Q: Which surface of the target, a DUF2493 domain-containing protein, does the binder cover? Here are the sequences.

Target: MKVIVAGSRSITSQDMVDRAIEESGFSVSVLVSGGARGVDRMGEKWAESQPIPYLVYPADWGEHGKSAGYIRNAEMAEWADALVAVWDGKSRGTKHMIETAHKSDMPIFVWFSDGRDPKEFTPVN

Starting minibinder, 63 residues: QPNVDYTKEELIDIMTQLAKIMIKLIEMLERAKGKGDIDETIDELSTSIKNFNLAKSYLEALQ

This is the structural model for those sequences.
Amino acid sequence: MKVIVAGSRSITSQDMVDRAIEESGFSVSVLVSGGARGVDRMGEKWAESQPIPYLVYPADWGEHGKSAGYIRNAEMAEWADALVAVWDGKSRGTKHMIETAHKSDMPIFVWFSDGRDPKEFTPVN
Amino acid sequence: QPNVDYTKEELIDIMTQLAKIMIKLIEMLERAKGKGDIDETIDELSTSIKNFNLAKSYLEALQ
């Protein structure tokens, strides 16, 4: 599967990101990254350690300004098969990635850093 | 190299997407020419080239 790994910048634990990917049960053949600091980069490091290829989707701040991150998230969701999100329950960028993936009707695994149980979204169709 | 079984179609899809990303990164670099904020875009392009070459070697191994 082509799997997006995204999450809150407040998260600093490589082990948490590694466990979230592995506990998702997704068979990752390509990791899809938004290139942000934190979870995105730790997902890239996980892919390097396997190793598997990973794609970094750029945000074009020069062309789209404040919307560039949201446009990049939509581009990832159009190509990818699933999402692993590592979320503090607060960050708006991670919330947008989850909502965008949910609109694409893909499997989503959410690992909360605040101690909540993981949440799974299963495709309707 | 890992023992990941890609189909020919999967590798072509990956390489097509990588090519699109590289074109976008090149366009961003051209707009940033003479500006001070190109290092991140260069790093992302270097990563994309590495992954393109990896996918290409899997495709060649199928032949």

A: The binder's two helices lie over the target's Y54–V56 strand and its flanking loops, with target S29, V30 and W79 nearby. All structures and binding outcomes here are computational predictions and have not been measured experimentally.

Q: In the first step, would one expect Q17E with L25N to bind less well than the starting design?

A: No, one would expect far better binding. In the binder's first helix, E17 keeps glutamine's hydrogen bond to target Y57 and its contact with W79, and adds packing against target L55 and Y57. The polar N25 only grazes target P58, which leucine rested on. Binder K50 also gains a salt bridge to target E48 and a hydrogen bond to Y54. Neither substitution can be credited alone, and both carry forward.

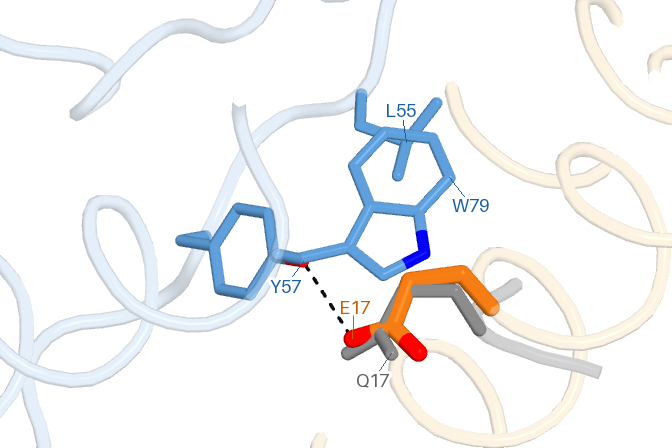
Q17E beside target L55, Y57 and W79, with the old side chain gray, the new one orange and target residues blue. Dashes in these pictures mark polar contacts in a single prediction; the discussion ignores those that don't recur across predictions.

Q: Does I21A, in the same helix, raise binding over the best design so far?

A: It is predicted to lower it. Isoleucine covers target L55, V56 and Y57, whereas alanine just brushes V56 and P58, probably leaving a hydrophobic patch underfilled. I21 stays.

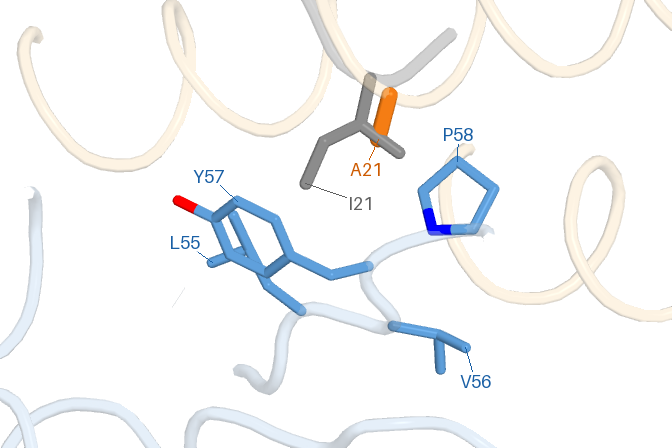
I21A with target L55, V56, Y57 and P58.

Q: Do R31F and N51I together bring stronger binding?

A: No, predicted binding is about the same. F31 gives up arginine's salt bridges to target D60 and E63. In the second helix, I51 still lies against target P53 and Y54 but loses asparagine's hydrogen bond to the Y54 backbone. The contacts don't explain why these losses cost so little. Neither substitution is kept.

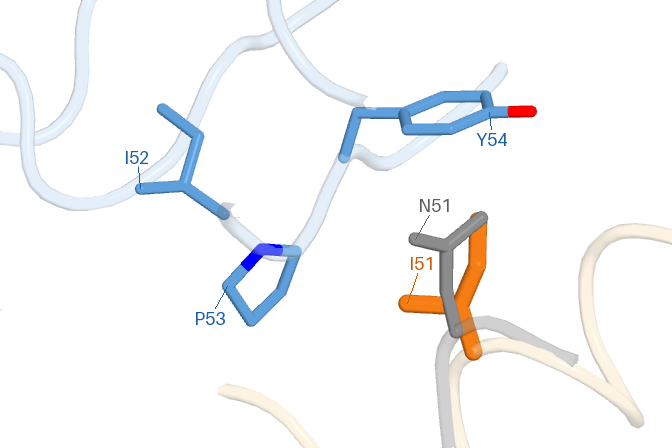
N51I with target I52, P53 and Y54.

Q: Does E17F with K24M do anything to binding?

A: Yes, it is predicted to weaken it. F17 meets target L55, Y57 and W79 as glutamate does, but cannot hydrogen-bond to Y57. M24 lies against target Y57 and P58, without lysine's salt bridge to E75. Either lost polar interaction could be responsible, and the pair is dropped.

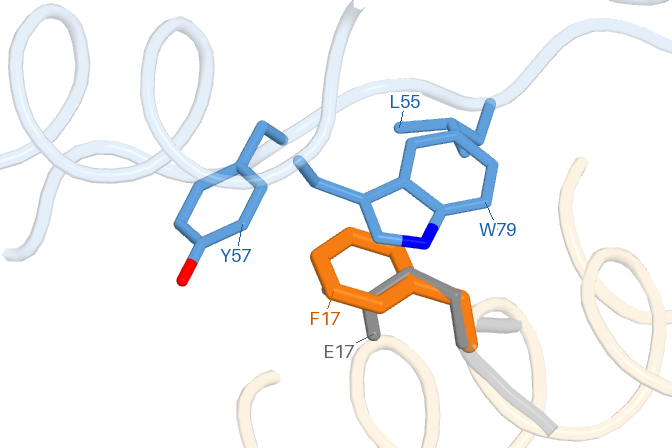
E17F with target L55, Y57 and W79.

Q: What would you anticipate from L18Y with A55F?

A: A predicted decline. Binder Y18 keeps leucine's contact with target L55 and adds a hydrogen bond to the Y54 backbone, while binder F55 presses on target P53, which alanine hardly reaches. Yet binder K50 loses its links to target E48 and Y54, so the added bulk may shift the second helix. Both are discarded.

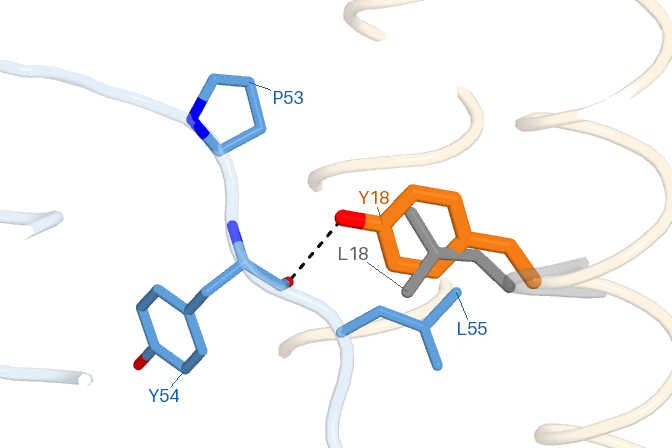
L18Y with target P53, Y54 and L55.

Q: Is V4H, in the binder's N-terminal loop, positive, negative or null for affinity?

A: Positive, by prediction. Valine rests against target S29, while the more polar histidine only skims target S27, so the contacts don't account for the gain. H4 joins the best design so far.

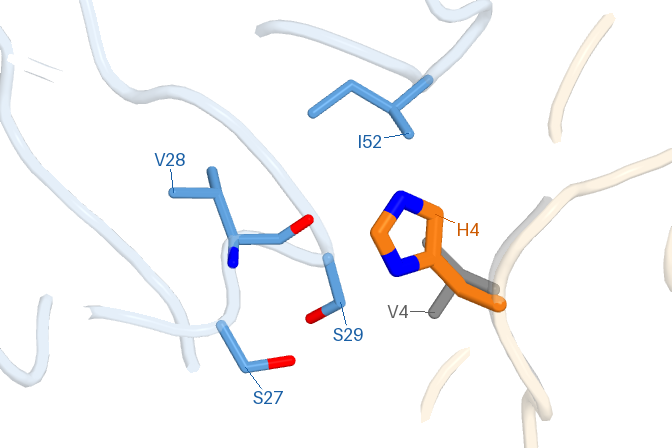
V4H with target S27, V28, S29 and I52.

Q: Would one expect H4Y with E40K to bind less well than that design?

A: No, better binding is expected. Y4 stretches along target S27, V28 and S29, and neighboring binder N3 now meets target Q50 through packing and hydrogen bonds, including one between backbones. Binder position 40 has no lasting target contact as glutamate or lysine. A better-seated loop is a plausible cause, though the charge reversal may also contribute. Both carry forward.

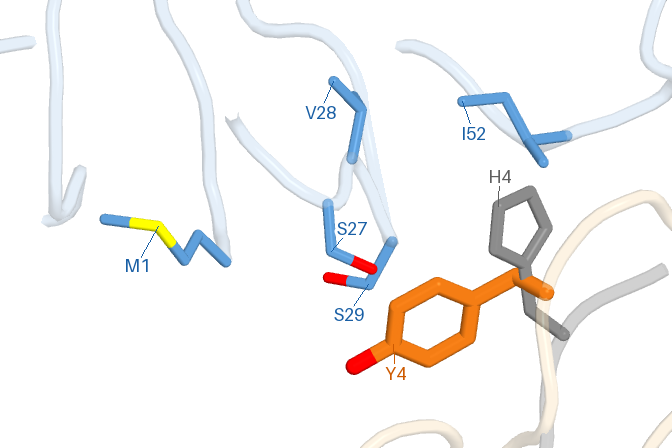
H4Y with target M1, S27, V28, S29 and I52.

Q: Does N3Y raise binding?

A: No, it lowers it in the prediction. Tyrosine loses asparagine's hydrogen bonds to target Q50 and only grazes Q50 and P51. The small amide seems to suit this polar spot better, and N3 stays.

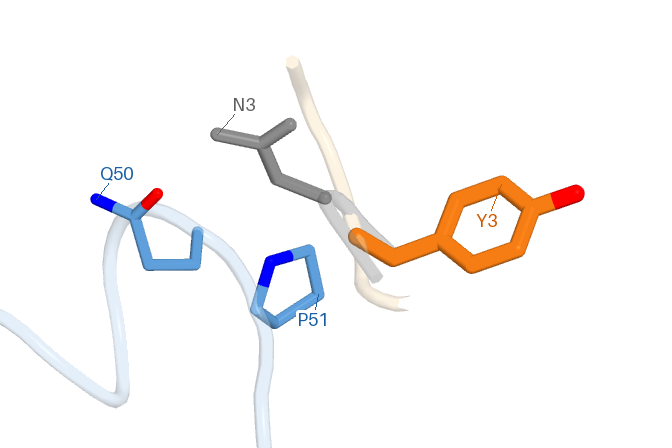
N3Y with target Q50 and P51.

Q: Does I21Y bring stronger binding?

A: No, modeled binding weakens. Tyrosine keeps the contact with target Y57, reaches P58 and hydrogen-bonds to E75, but leaves target L55. Alanine also loses L55, which suggests that covering it matters more than reaching farther. I21 is retained.

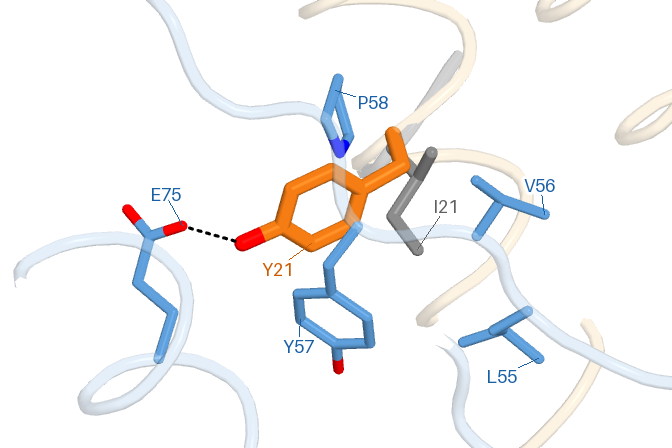
I21Y with target L55, V56, Y57, P58 and E75.

Q: Does E17P with Y58K change binding at all?

A: Yes, it is expected to weaken it. P17 still touches target L55 and W79 but loses Y57, and proline tends to disrupt a helix. Binder K58 lacks tyrosine's hydrogen bond to the target P51 backbone, and binder N3 lets go of target Q50. The causes can't be separated, and neither substitution stays.

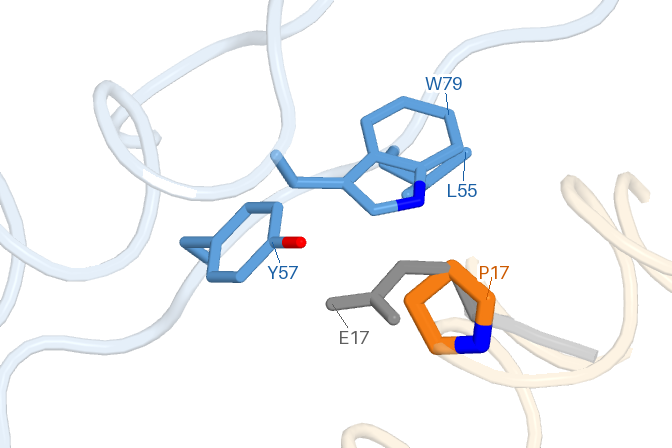
E17P with target L55, Y57 and W79.

Q: If you tried Y6M with N51L, what would you anticipate?

A: A large predicted decline. In the binder's loop, M6 touches target P53 instead of S29, losing tyrosine's hydrogen bond to the S29 backbone. L51 still meets target Y54 but loses P53 and the bond to the Y54 backbone. Binder N3 leaves target Q50 too. Since N51I also removes the Y54 bond in a roughly neutral pair, that loss alone probably isn't the explanation. Both are dropped.

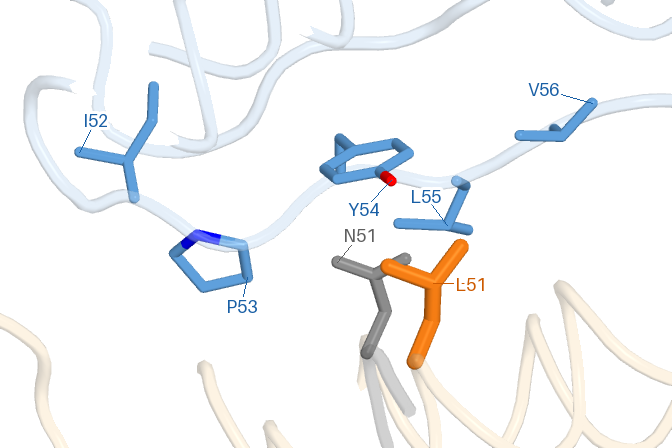
N51L with target I52, P53, Y54, L55 and V56.

Q: How would you rate E17D for affinity?

A: Negative, most likely, in the model. Aspartate has the same charge but is one carbon shorter, and of target L55, Y57 and W79 it reaches only W79. Binder D13 also loses its salt bridge to target K2 and its hold on W79. Reach appears to matter here beyond charge, so E17 remains.

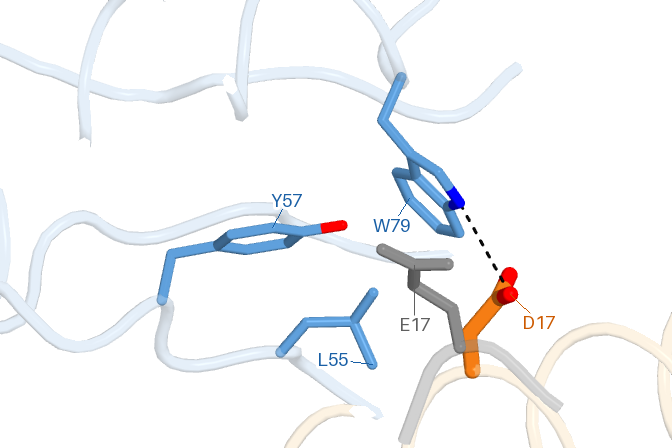
E17D with target L55, Y57 and W79.

Q: Would one expect A55V to bind less well than the best design so far?

A: Yes, weaker binding is expected. Valine touches target P53 more fully than alanine, but binder N3 loses target Q50. A branched side chain may crowd this spot, and valine also favors helices less. Alanine stays.

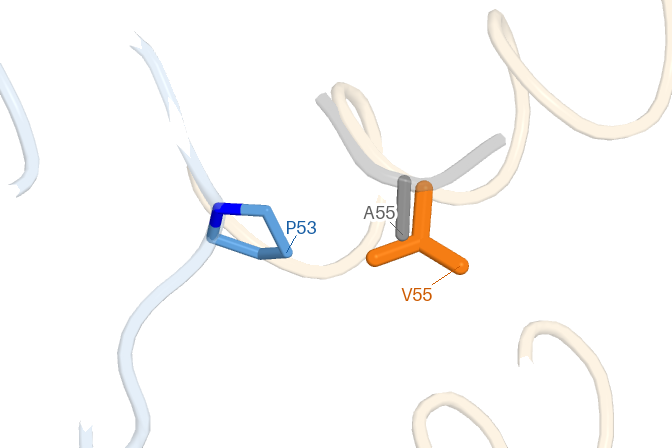
A55V with target P53.

Q: Does Y6G with L54F raise binding?

A: It is computed to lower it. Binder F54 adds target P51 to leucine's contacts with I52 and P53. G6, however, loses tyrosine's hold on target S29 and may loosen the loop, where N3 stops hydrogen-bonding to target Q50. Neither effect is isolated, and the pair is discarded.

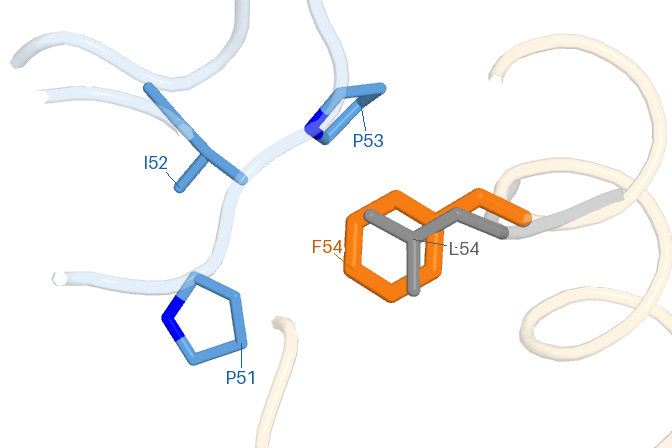
L54F with target P51, I52 and P53.

Q: Do Y6I and T47F bring stronger binding?

A: No, predicted binding weakens. I6 has no hydroxyl to offer the target S29 backbone and hardly meets that residue, and binder N3 again parts from target Q50. In the second helix, F47 lies against target Y54 just as threonine does, finding no new partner. Neither is kept.

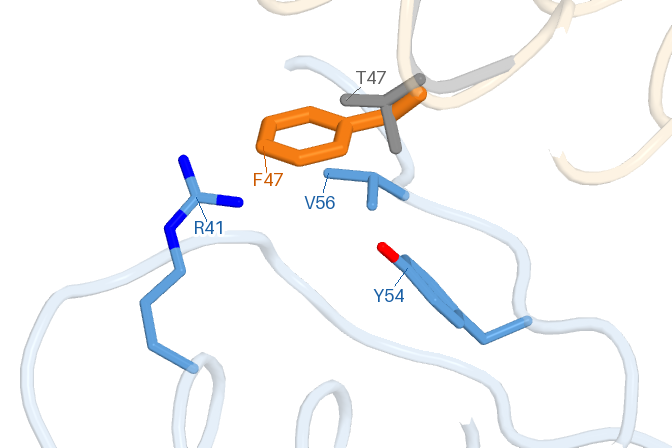
T47F with target R41, Y54 and V56.

Q: Does N51W do anything to binding?

A: Yes, the model has it weakening. Tryptophan keeps the contacts with target P53 and Y54, including the backbone hydrogen bond, and adds I52. But binder N3 loses its hydrogen bonds to target Q50, and binder Y4 leaves target S27. The large ring may displace the loop, so N51 stays.

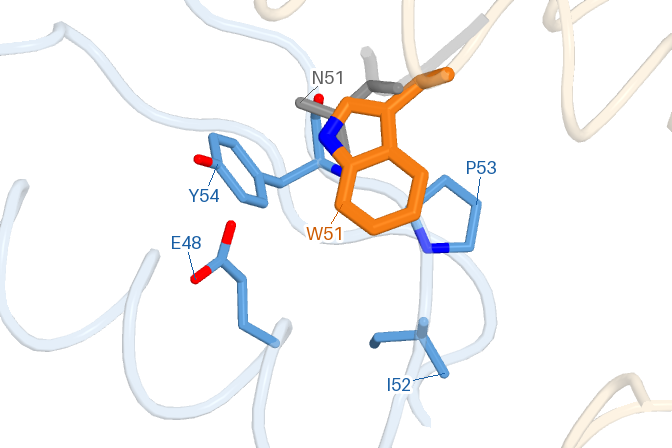
N51W with target E48, I52, P53 and Y54.

Q: What would you anticipate from I14L, in the first helix?

A: A decline, by prediction. Leucine keeps isoleucine's contacts with target V30 and P53 and adds L55, yet binder N3 loses target Q50. The local contacts offer no clear reason, and I14 is retained.

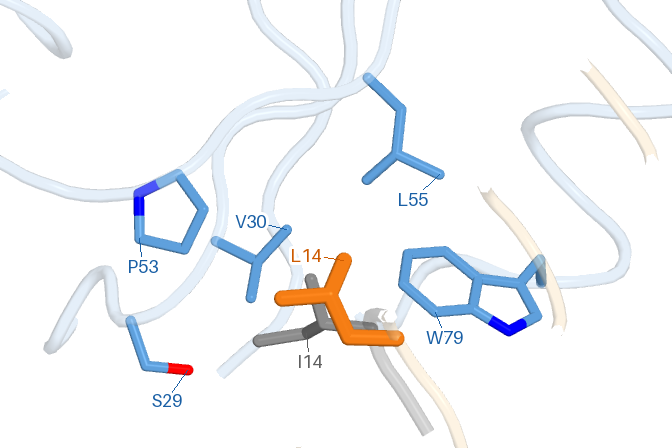
I14L with target S29, V30, P53, L55 and W79.

Q: Is A55F by itself positive, negative or null for affinity?

A: Strongly negative, according to the prediction. The ring reaches target V30 and P53, while binder N3 trades its original hold on target Q50 for hydrogen bonds to the Q50 and P51 backbone. As with valine, the likely problem is too little room. A55 stays.

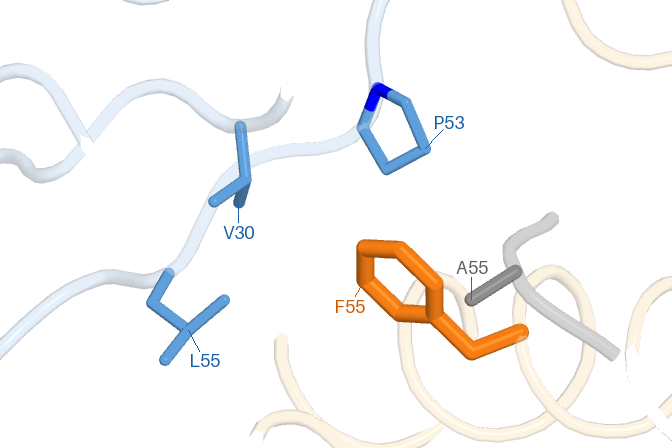
A55F with target V30, P53 and L55.

Q: Which design is best overall?

A: The one carrying V4Y, Q17E, L25N and E40K. Its interface is modeled with confidence, and it is predicted to bind far better than the start.

Final design: QPNYDYTKEELIDIMTELAKIMIKNIEMLERAKGKGDIDKTIDELSTSIKNFNLAKSYLEALQ

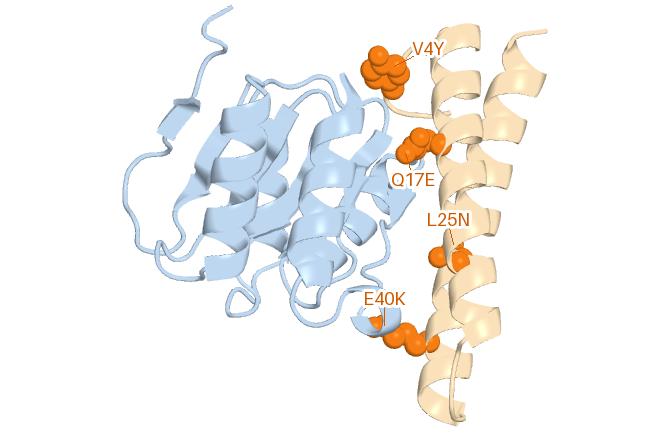
The final complex, with the target pale blue, the binder pale orange and side chains that differ from the start as orange spheres.

Q: What does this target want from a binder?

A: The predictions favor a close-fitting nonpolar center, with binder I14, L18 and I21 over target V30, P53, L55 and Y57, and binder L54 against target I52 and P53. Binder position 17 fares best with glutamate, long enough to lie along target L55 and W79 and hydrogen-bond to Y57.

In the binder's loop they favor N3 bonding to target Q50, Y4 along target S27–S29, and Y6 bonding to the S29 backbone, though Y6 is only ever replaced alongside another substitution. The favored design also pairs binder D13, K24 and K50 with target K2, E75 and E48, while binder R31's salt bridges may be dispensable.

They disfavor shortening binder residue 17, putting alanine or tyrosine at 21, tyrosine at 3 or tryptophan at 51, and enlarging A55. Extra local contact often comes with weaker predicted binding here, especially when the binder's loop loses its hold on target Q50.